# An antibody Fv against a RelE/ParE family toxin

The target was a Flavobacteriales toxin of the RelE/ParE family, from a type II toxin-antitoxin system.

Target sequence: MRIEWRDKALEELQGIYDYIYIKSPQNAENMLNEILALAESLVDFPFKFPKEPYYNQDNTRFAIKWSYKMIYRVEKERIIIVRVFDCRQNPNKLQK

Starting Fv: VH: QVQLQESGPGLVKPSQTLSLTCSFSGFSLSISSVDVGWIRQPSGKGLEWLAYIDFSGTASYNPSLKSRLTISKDTSKNQVSLKITSVTAADTAVYFCARLTYRGFDYWGQGTLVTVSS VL: DIQMTQSTSSLSASVGDRVTITCRASQRILFQLAWYQQKPGKAVKLLIYYPSRLNSGVPSRFSGSGSGTDYTLTISSLQQEDFATYFCQQDYSTSITFGQGTKLEIK

Computed backbone of the complex, before any changes:
Amino acid sequence: MRIEWRDKALEELQGIYDYIYIKSPQNAENMLNEILALAESLVDFPFKFPKEPYYNQDNTRFAIKWSYKMIYRVEKERIIIVRVFDCRQNPNKLQK
Amino acid sequence: QVQLQESGPGLVKPSQTLSLTCSFSGFSLSISSVDVGWIRQPSGKGLEWLAYIDFSGTASYNPSLKSRLTISKDTSKNQVSLKITSVTAADTAVYFCARLTYRGFDYWGQGTLVTVSS
Amino acid sequence: DIQMTQSTSSLSASVGDRVTITCRASQRILFQLAWYQQKPGKAVKLLIYYPSRLNSGVPSRFSGSGSGTDYTLTISSLQQEDFATYFCQQDYSTSITFGQGTKLEIK
């Protein structure tokens, strides 16, 4: 099973990391490690989280850790991380 | 128990095409479920990534070598092949195939030496 | 392409030493960095991925750290079997690149 990160998801994750890092490098590192752990957890159980309502496709799911939302797609032999964003800071990012 | 084995010609003359094969065993999965890459190492030097081919058959190539490289799958033989055209002495190296996952190249073959010599 | 630079090509150390090997990327990468161990006559071994995660079966004396452009592999108490060449590798850009390698030798 492969995990593939879309450019948008990487840009969003980098932005979150940089924002937290200004105030606390330790908290930025903790956030990154938890997001990576969440992504790794999908390898064994790709459908354990709910279908993403905006995309409305059986293979497009979402997971939440704290206020962070990860949207991913399940394909043959890969998990594609499509988005990672902070719901509190940017609640309408998905709509755009 | 993942096992990868490289097979190659040992000796190739300059300007010819070098052909390499990676064979897989110990998988319950077919090669259609595995991403495979090729890496080479000239004697006493570092590792150089050449190409990988994903489970769907989509190839990616090292940009500096792309014009000379072709990677392909043969699902009926459970093999991945790499061809390098117009070889020179600079292509003398140990050639490895390896399984690619989200972690990196997590299982490597033992390597096969290819010498380019007239 | 992102170039990976291991500024130290060879490092001498004794069994029991703490050893740090460094790797620098030519531009920022977030987390798609791995470390490999190569010994003569042995298959190359993946040690560390996502800069700090141990691959299965890797001893806990190995650790990785870093972010942005600067990454390190640390061996907390060097064992006889750890004398090898170590490579970093990135997969953040459209091509995969390795560092030049750092050979760890017996002092």
């Amino acid at each position: 099973m492969r995990i593939e990160w879309r450019d948008k998801a990487l840009e969003e994750l980098q932005g979150i990391y940089d924002y937290i890092y200004i105030k606390s490098p330790q908290n930025a590192e903790n956030m990154l490690n938890e997001i990576l752990a969440l992504a790794e957890s999908l390898v064994d159980f790709p459908f354990k989280f709910p279908k993403e309502p905006y995309y409305n496709q059986d293979n497009t799911r979402f997971a939440i850790k704290w206020s962070y939302k990860m949207i991913y797609r399940v394909e043959k032999e890969r998990i594609i991380i499509v988005r990672v964003f902070d719901c509190r800071q940017n609640p309408n990012k998905l709509q755009k | 128990q993942v096992q990868l084995q490289e097979s190659g010609p040992g000796l190739v003359k300059p300007s010819q095409t070098l052909s390499l094969t990676c064979s897989f065993s110990g998988f319950s999965l077919s090669i259609s479920s595995v991403d495979v890459g090729w890496i080479r190492q000239p004697s006493g030097k570092g590792l150089e990534w050449l190409a990988y081919i994903d489970f769907s058959g989509t190839a990616s190539y090292n940009p500096s070598l792309k014009s000379r490289l072709t990677i392909s799958k043969d699902t009926s033989k459970n093999q991945v092949s790499l061809k390098i055209t117009s070889v020179t002495a600079a292509d003398t190296a140990v050639y490895f195939c390896a399984r690619l996952t989200y972690r990196g190249f997590d299982y490597w073959g033992q390597g096969t030496l290819v010498t380019v010599s007239s | 392409d992102i170039q990976m630079t291991q500024s130290t090509s060879s490092l001498s150390a004794s069994v029991g030493d703490r050893v740090t090997i460094t790797c620098r990327a030519s531009q920022r990468i977030l987390f798609q960095l791995a470390w490999y161990q190569q010994k003569p006559g042995k298959a190359v071994k993946l040690l560390i991925y996502y800069p700090s995660r141990l691959n299965s079966g890797v001893p806990s004396r190995f650790s990785g750290s870093g972010s942005g452009t600067d990454y390190t592999l640390t061996i907390s108490s060097l064992q006889q079997e750890d004398f090898a060449t170590y490579f970093c590798q990135q997969d953040y850009s459209t091509s995969i690149t390795f560092g030049q390698g750092t050979k760890l030798e017996i002092k």

The site spanned a helical surface carrying Leu10, Gln14, Leu36 and Glu40, the strand bearing Arg2, Ile3 and Trp5, and the loop around Glu77. Numbering runs sequentially along each chain rather than by an antibody scheme. Binder residues are marked VH or VL, and unmarked residues are the target's.

All structures and binding effects here were computed, and would need confirming by experiment. Each variant added one substitution to the reference, meaning the best design up to that point.

## The VL loops and the surroundings of Glu40

With VL Q32L, the predicted interaction with the target suffered. VL Gln32, in CDR-L1, had only grazed Leu10, whereas the leucine packed against it. Elsewhere, VH Asp35 gained a salt bridge to Arg78 and VL Ser67 met Tyr17. These added contacts did not explain the loss, though removing the polar amide may have carried a cost.

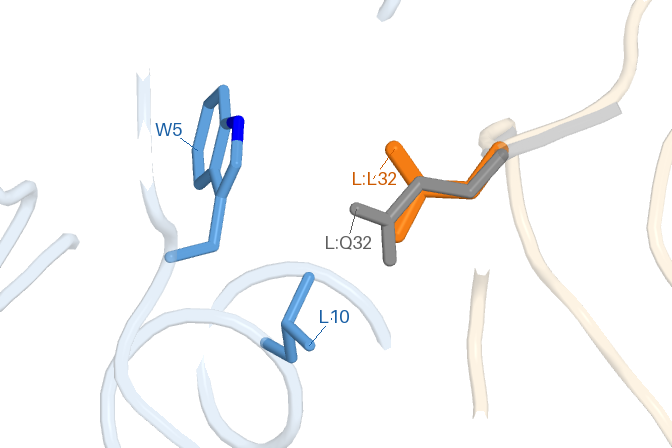
VL Q32L beside Trp5 and Leu10, with the old side chain gray, the new one orange and target residues blue. These views use one predicted model apiece and draw its polar contacts as dashes; the text goes by what most predictions agree on, which may be fewer bonds.

Once VL R53H was made, the binder was expected to grip far more loosely than the reference. VL Arg53, in CDR-L2, had formed a salt bridge with Glu40 and a hydrogen bond to the Asn33 backbone, and the variant could not be placed reliably. Histidine is shorter and mostly neutral, so it probably could not serve both partners.

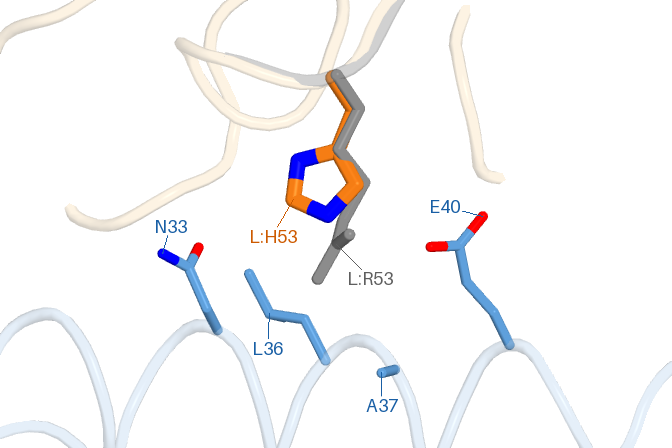
VL R53H laid onto the reference pose, with Asn33, Leu36, Ala37 and Glu40.

VH R103K was predicted to leave the complex essentially unchanged, and was not kept. VH Arg103, in CDR-H3, had only brushed Glu40, and the lysine found no lasting partner. Exchanging one positive side chain for another apparently mattered little at so marginal a contact.

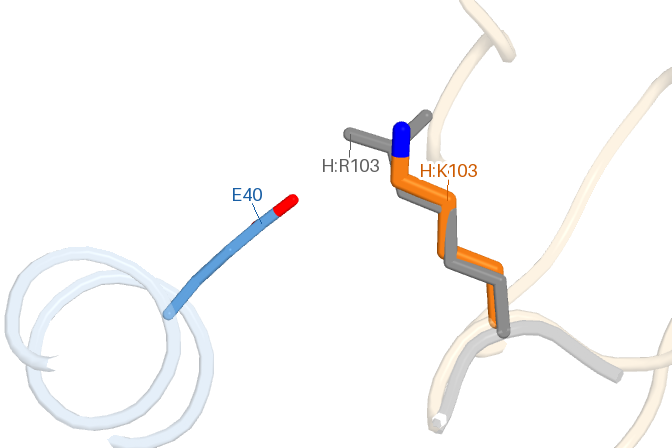
VH R103K near Glu40.

The modelled interaction benefited from VL P51A, and this variant became the reference. Neither proline nor alanine at this CDR-L2 position made steady contact with the target, but the interface shifted. VL Arg28 gained a salt bridge to Glu11 and VL Leu30 settled against Leu10 and Glu11, while VH Asp54 lost its salt bridge to Arg78 and VH Phe55 left Lys76 and Arg78. Lifting proline's backbone constraint may have let VL sit better against the helices.

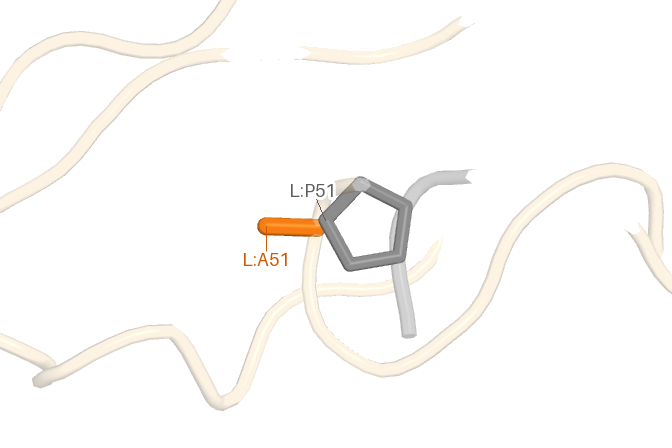
VL P51A, with no target residue close enough to be drawn.

## The target's N-terminus and the adjoining helices

With VH S33K, the binder was predicted to hold the target more tightly, and the substitution was carried forward. In the reference, VH Ser33 of CDR-H1 had no stable contact, whereas the lysine made a backbone-to-backbone hydrogen bond with Met1. The VL Gly68 backbone also bonded to Gln14, while VL Arg53 lost its packing against Glu40. Since the Met1 bond used main-chain atoms, the lysine may have helped by changing how the loop lay.

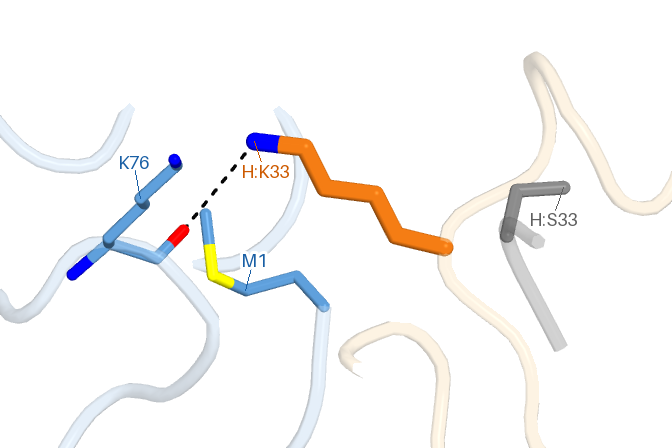
VH S33K with Met1 and Lys76.

VH R103K, tried again on this reference, was expected to leave the complex about as stable. This time VH Arg103 had a salt bridge to Glu40, and the lysine again made no persistent contact. That bridge therefore seemed to contribute little, although the arginine stayed.

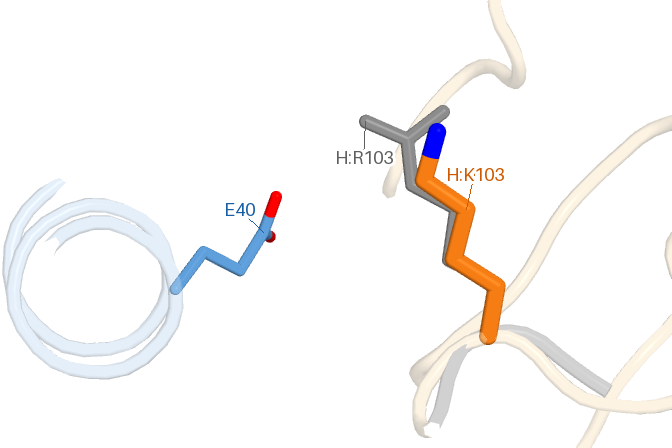
VH R103K shown with Glu40.

The computed interaction suffered badly with VL Q32F. VL Gln32 by now rested against Leu10, and phenylalanine left no trustworthy binding mode. The ring may have been too bulky, but since leucine had also lost ground, the simpler inference was that this position preferred its polar glutamine to a hydrophobic side chain.

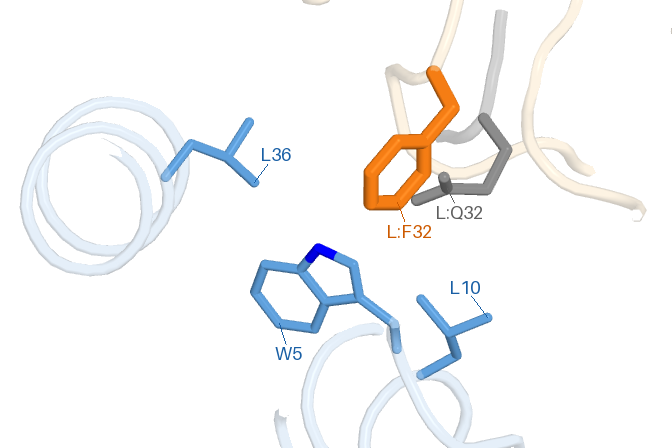
VL Q32F among Trp5, Leu10 and Leu36.

## CDR-H3, CDR-H2 and the CDR-L2 region

Once VH Y102N was made, the predicted grip was far looser. VH Tyr102 had lain against Ile3, Glu40 and Val43 and hydrogen-bonded to Glu40, while the variant had no dependable placement. Asparagine can form hydrogen bonds, but it probably lacked the reach and nonpolar surface to cover this patch.

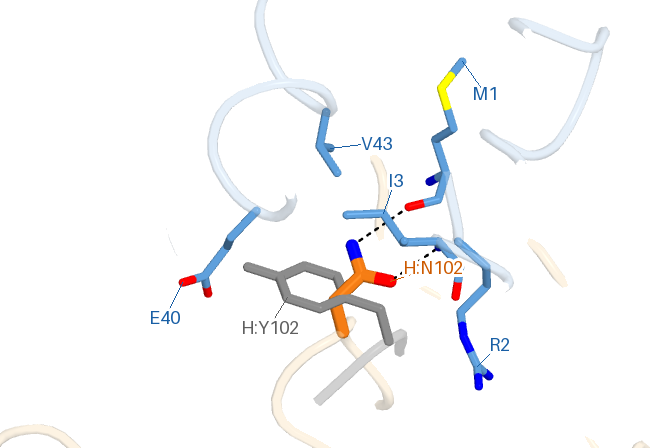
VH Y102N with Met1, Arg2, Ile3, Glu40 and Val43.

VL Y49K was expected to weaken the complex greatly. VL Tyr49, a framework residue, had both packed against Glu40 and hydrogen-bonded to it. A lysine might seem a natural partner for that carboxylate, yet no convincing complex emerged. A flexible charge was presumably a poor replacement for a ring that held its hydroxyl in place.

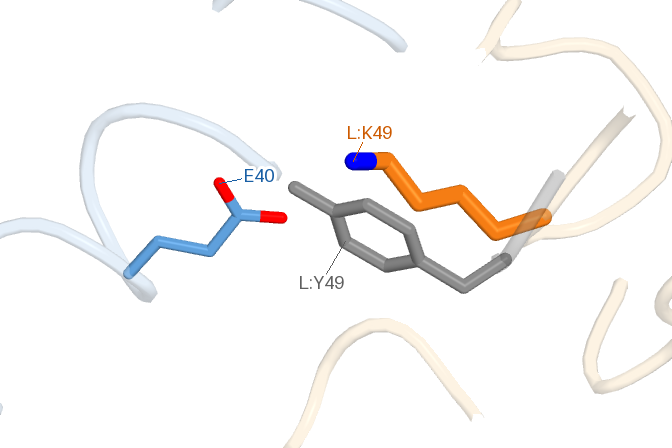
VL Y49K beside Glu40.

The predicted interaction was largely unaffected by VH D54W, so the reference stood. VH Asp54, in CDR-H2, had only skimmed Arg2, and the tryptophan made similarly slight contact with Glu77. VH Leu100 gained packing against Arg2, while VH Arg103 lost its salt bridge to Glu40. Tolerance of so large a change suggested a position on the rim of the interface.

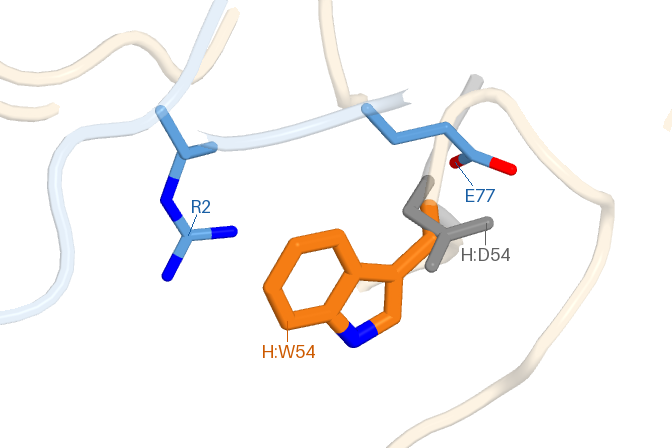
VH D54W with Arg2 and Glu77.

With VL Y50T, the binder was modelled as gripping far more loosely. VL Tyr50 had hydrogen-bonded to Trp5 and leaned on Leu36, and without it the binder's position became uncertain. Threonine keeps a hydroxyl, but its short, branched side chain was probably unable to span those two residues.

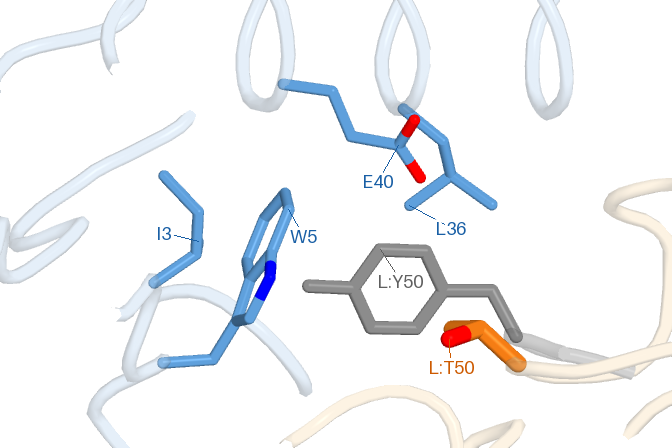
VL Y50T among Ile3, Trp5, Leu36 and Glu40.

VH Y102Q was predicted to weaken the complex severely. As with asparagine, no reliable arrangement replaced the tyrosine's contacts with Ile3, Glu40 and Val43. An extra methylene did not rescue the amide, which pointed to a need for the ring's broad packing surface.

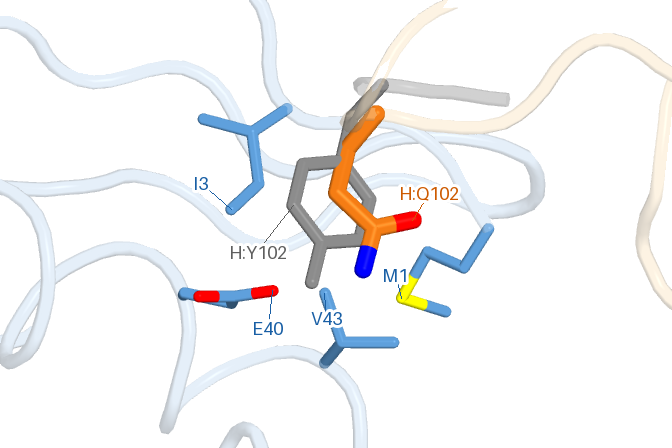
VH Y102Q with Met1, Ile3, Glu40 and Val43.

## The patches at Leu10 and Ile3

The computed interaction benefited greatly from VL L30F, which gave a new reference. The phenylalanine, in CDR-L1, touched the same residues as the leucine had: Leu10, Glu11 and Gln14. Its larger, flatter face may have covered Leu10 and the aliphatic stems of the other two more fully.

Contacts changed farther away too. VH Tyr102 gained a main-chain hydrogen bond with Met1 and lost its bond to Glu40, while VL Arg53 packed against Glu40 again. The VH Arg103 salt bridge to Glu40 and the packing of VL Gln32 on Leu10 both disappeared, so part of the gain may have come from a reseating of the Fv.

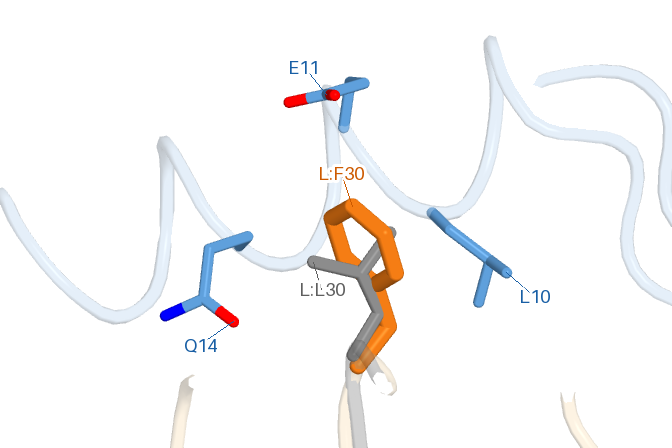
VL L30F against Leu10, Glu11 and Gln14.

Once VH Y102I was made, the binder was expected to hold on more loosely than the reference. Isoleucine kept the packing against Arg2, Ile3, Glu40 and Val43, but lost the main-chain bond with Met1. Also lost were the hydrogen bond from VH Lys33 to the Lys76 backbone and the packing of VH Asp35 on Arg2 and VL Arg53 on Glu40. Contact between VH Phe55 and Glu77 and a restored VH Arg103 bridge to Glu40 did not compensate. A branched hydrophobe seemed to do only part of the ring's job.

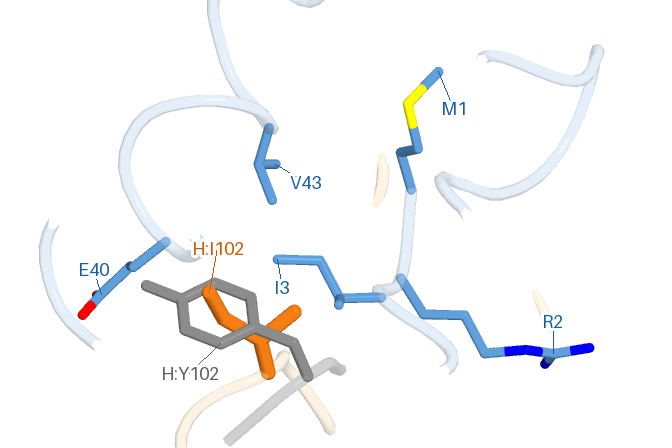
VH Y102I with Met1, Arg2, Ile3, Glu40 and Val43.

VL F30M was predicted to weaken the complex, so the phenylalanine stayed. Methionine reached Leu10 and Gln14 but no longer Glu11. VH Tyr102 traded its Met1 bond back for the one to Glu40, VH Arg103 bridged to Glu40, and VL Gln32 returned to Leu10. This resembled the arrangement with VL Leu30, suggesting that the aromatic ring supported the better seating.

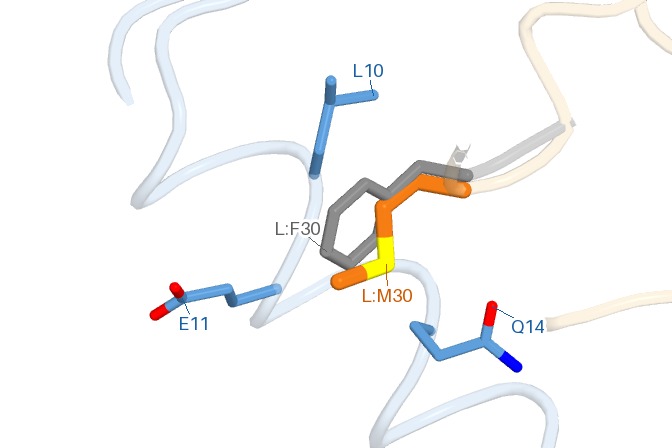
VL F30M with Leu10, Glu11 and Gln14.

## The whole interface

The best design combined VH S33K with VL L30F and VL P51A. It was predicted to bind far better than the starting Fv, and its interface was modelled with confidence.

Final Fv: VH: QVQLQESGPGLVKPSQTLSLTCSFSGFSLSISKVDVGWIRQPSGKGLEWLAYIDFSGTASYNPSLKSRLTISKDTSKNQVSLKITSVTAADTAVYFCARLTYRGFDYWGQGTLVTVSS VL: DIQMTQSTSSLSASVGDRVTITCRASQRIFFQLAWYQQKPGKAVKLLIYYASRLNSGVPSRFSGSGSGTDYTLTISSLQQEDFATYFCQQDYSTSITFGQGTKLEIK

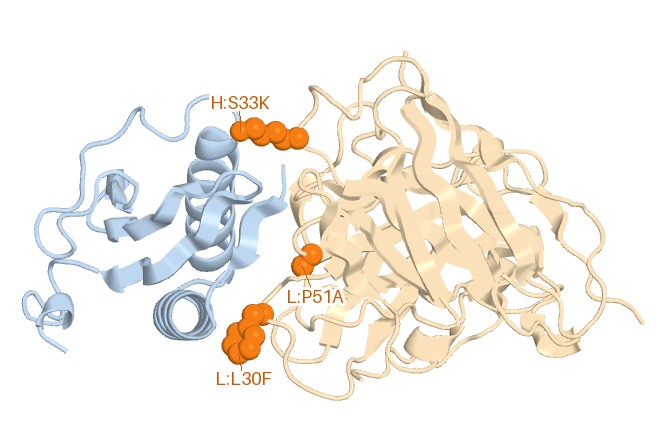
The whole final complex, with the target pale blue, the binder pale orange and the side chains that differ from the start as orange spheres.

Against this target, the predictions favored aromatic side chains: VL Phe30 over Leu10, Glu11 and Gln14, VH Tyr102 over Ile3 and Val43, VL Tyr50 at Trp5 and Leu36, and VL Tyr49 at Glu40. They also favored the long, positive VL Arg53 linking Asn33 and Glu40, VH Lys33 beside Met1, and alanine over proline at VL position 51. VH Asp35 and VL Asp91 formed salt bridges with Arg2, but neither was varied, so their importance remained untested.

The changes tried at VH Asp54 and VH Arg103 made little predicted difference. The models argued against hydrophobic replacements for VL Gln32, against histidine in place of VL Arg53, and against trading the rings above for aliphatic or polar side chains.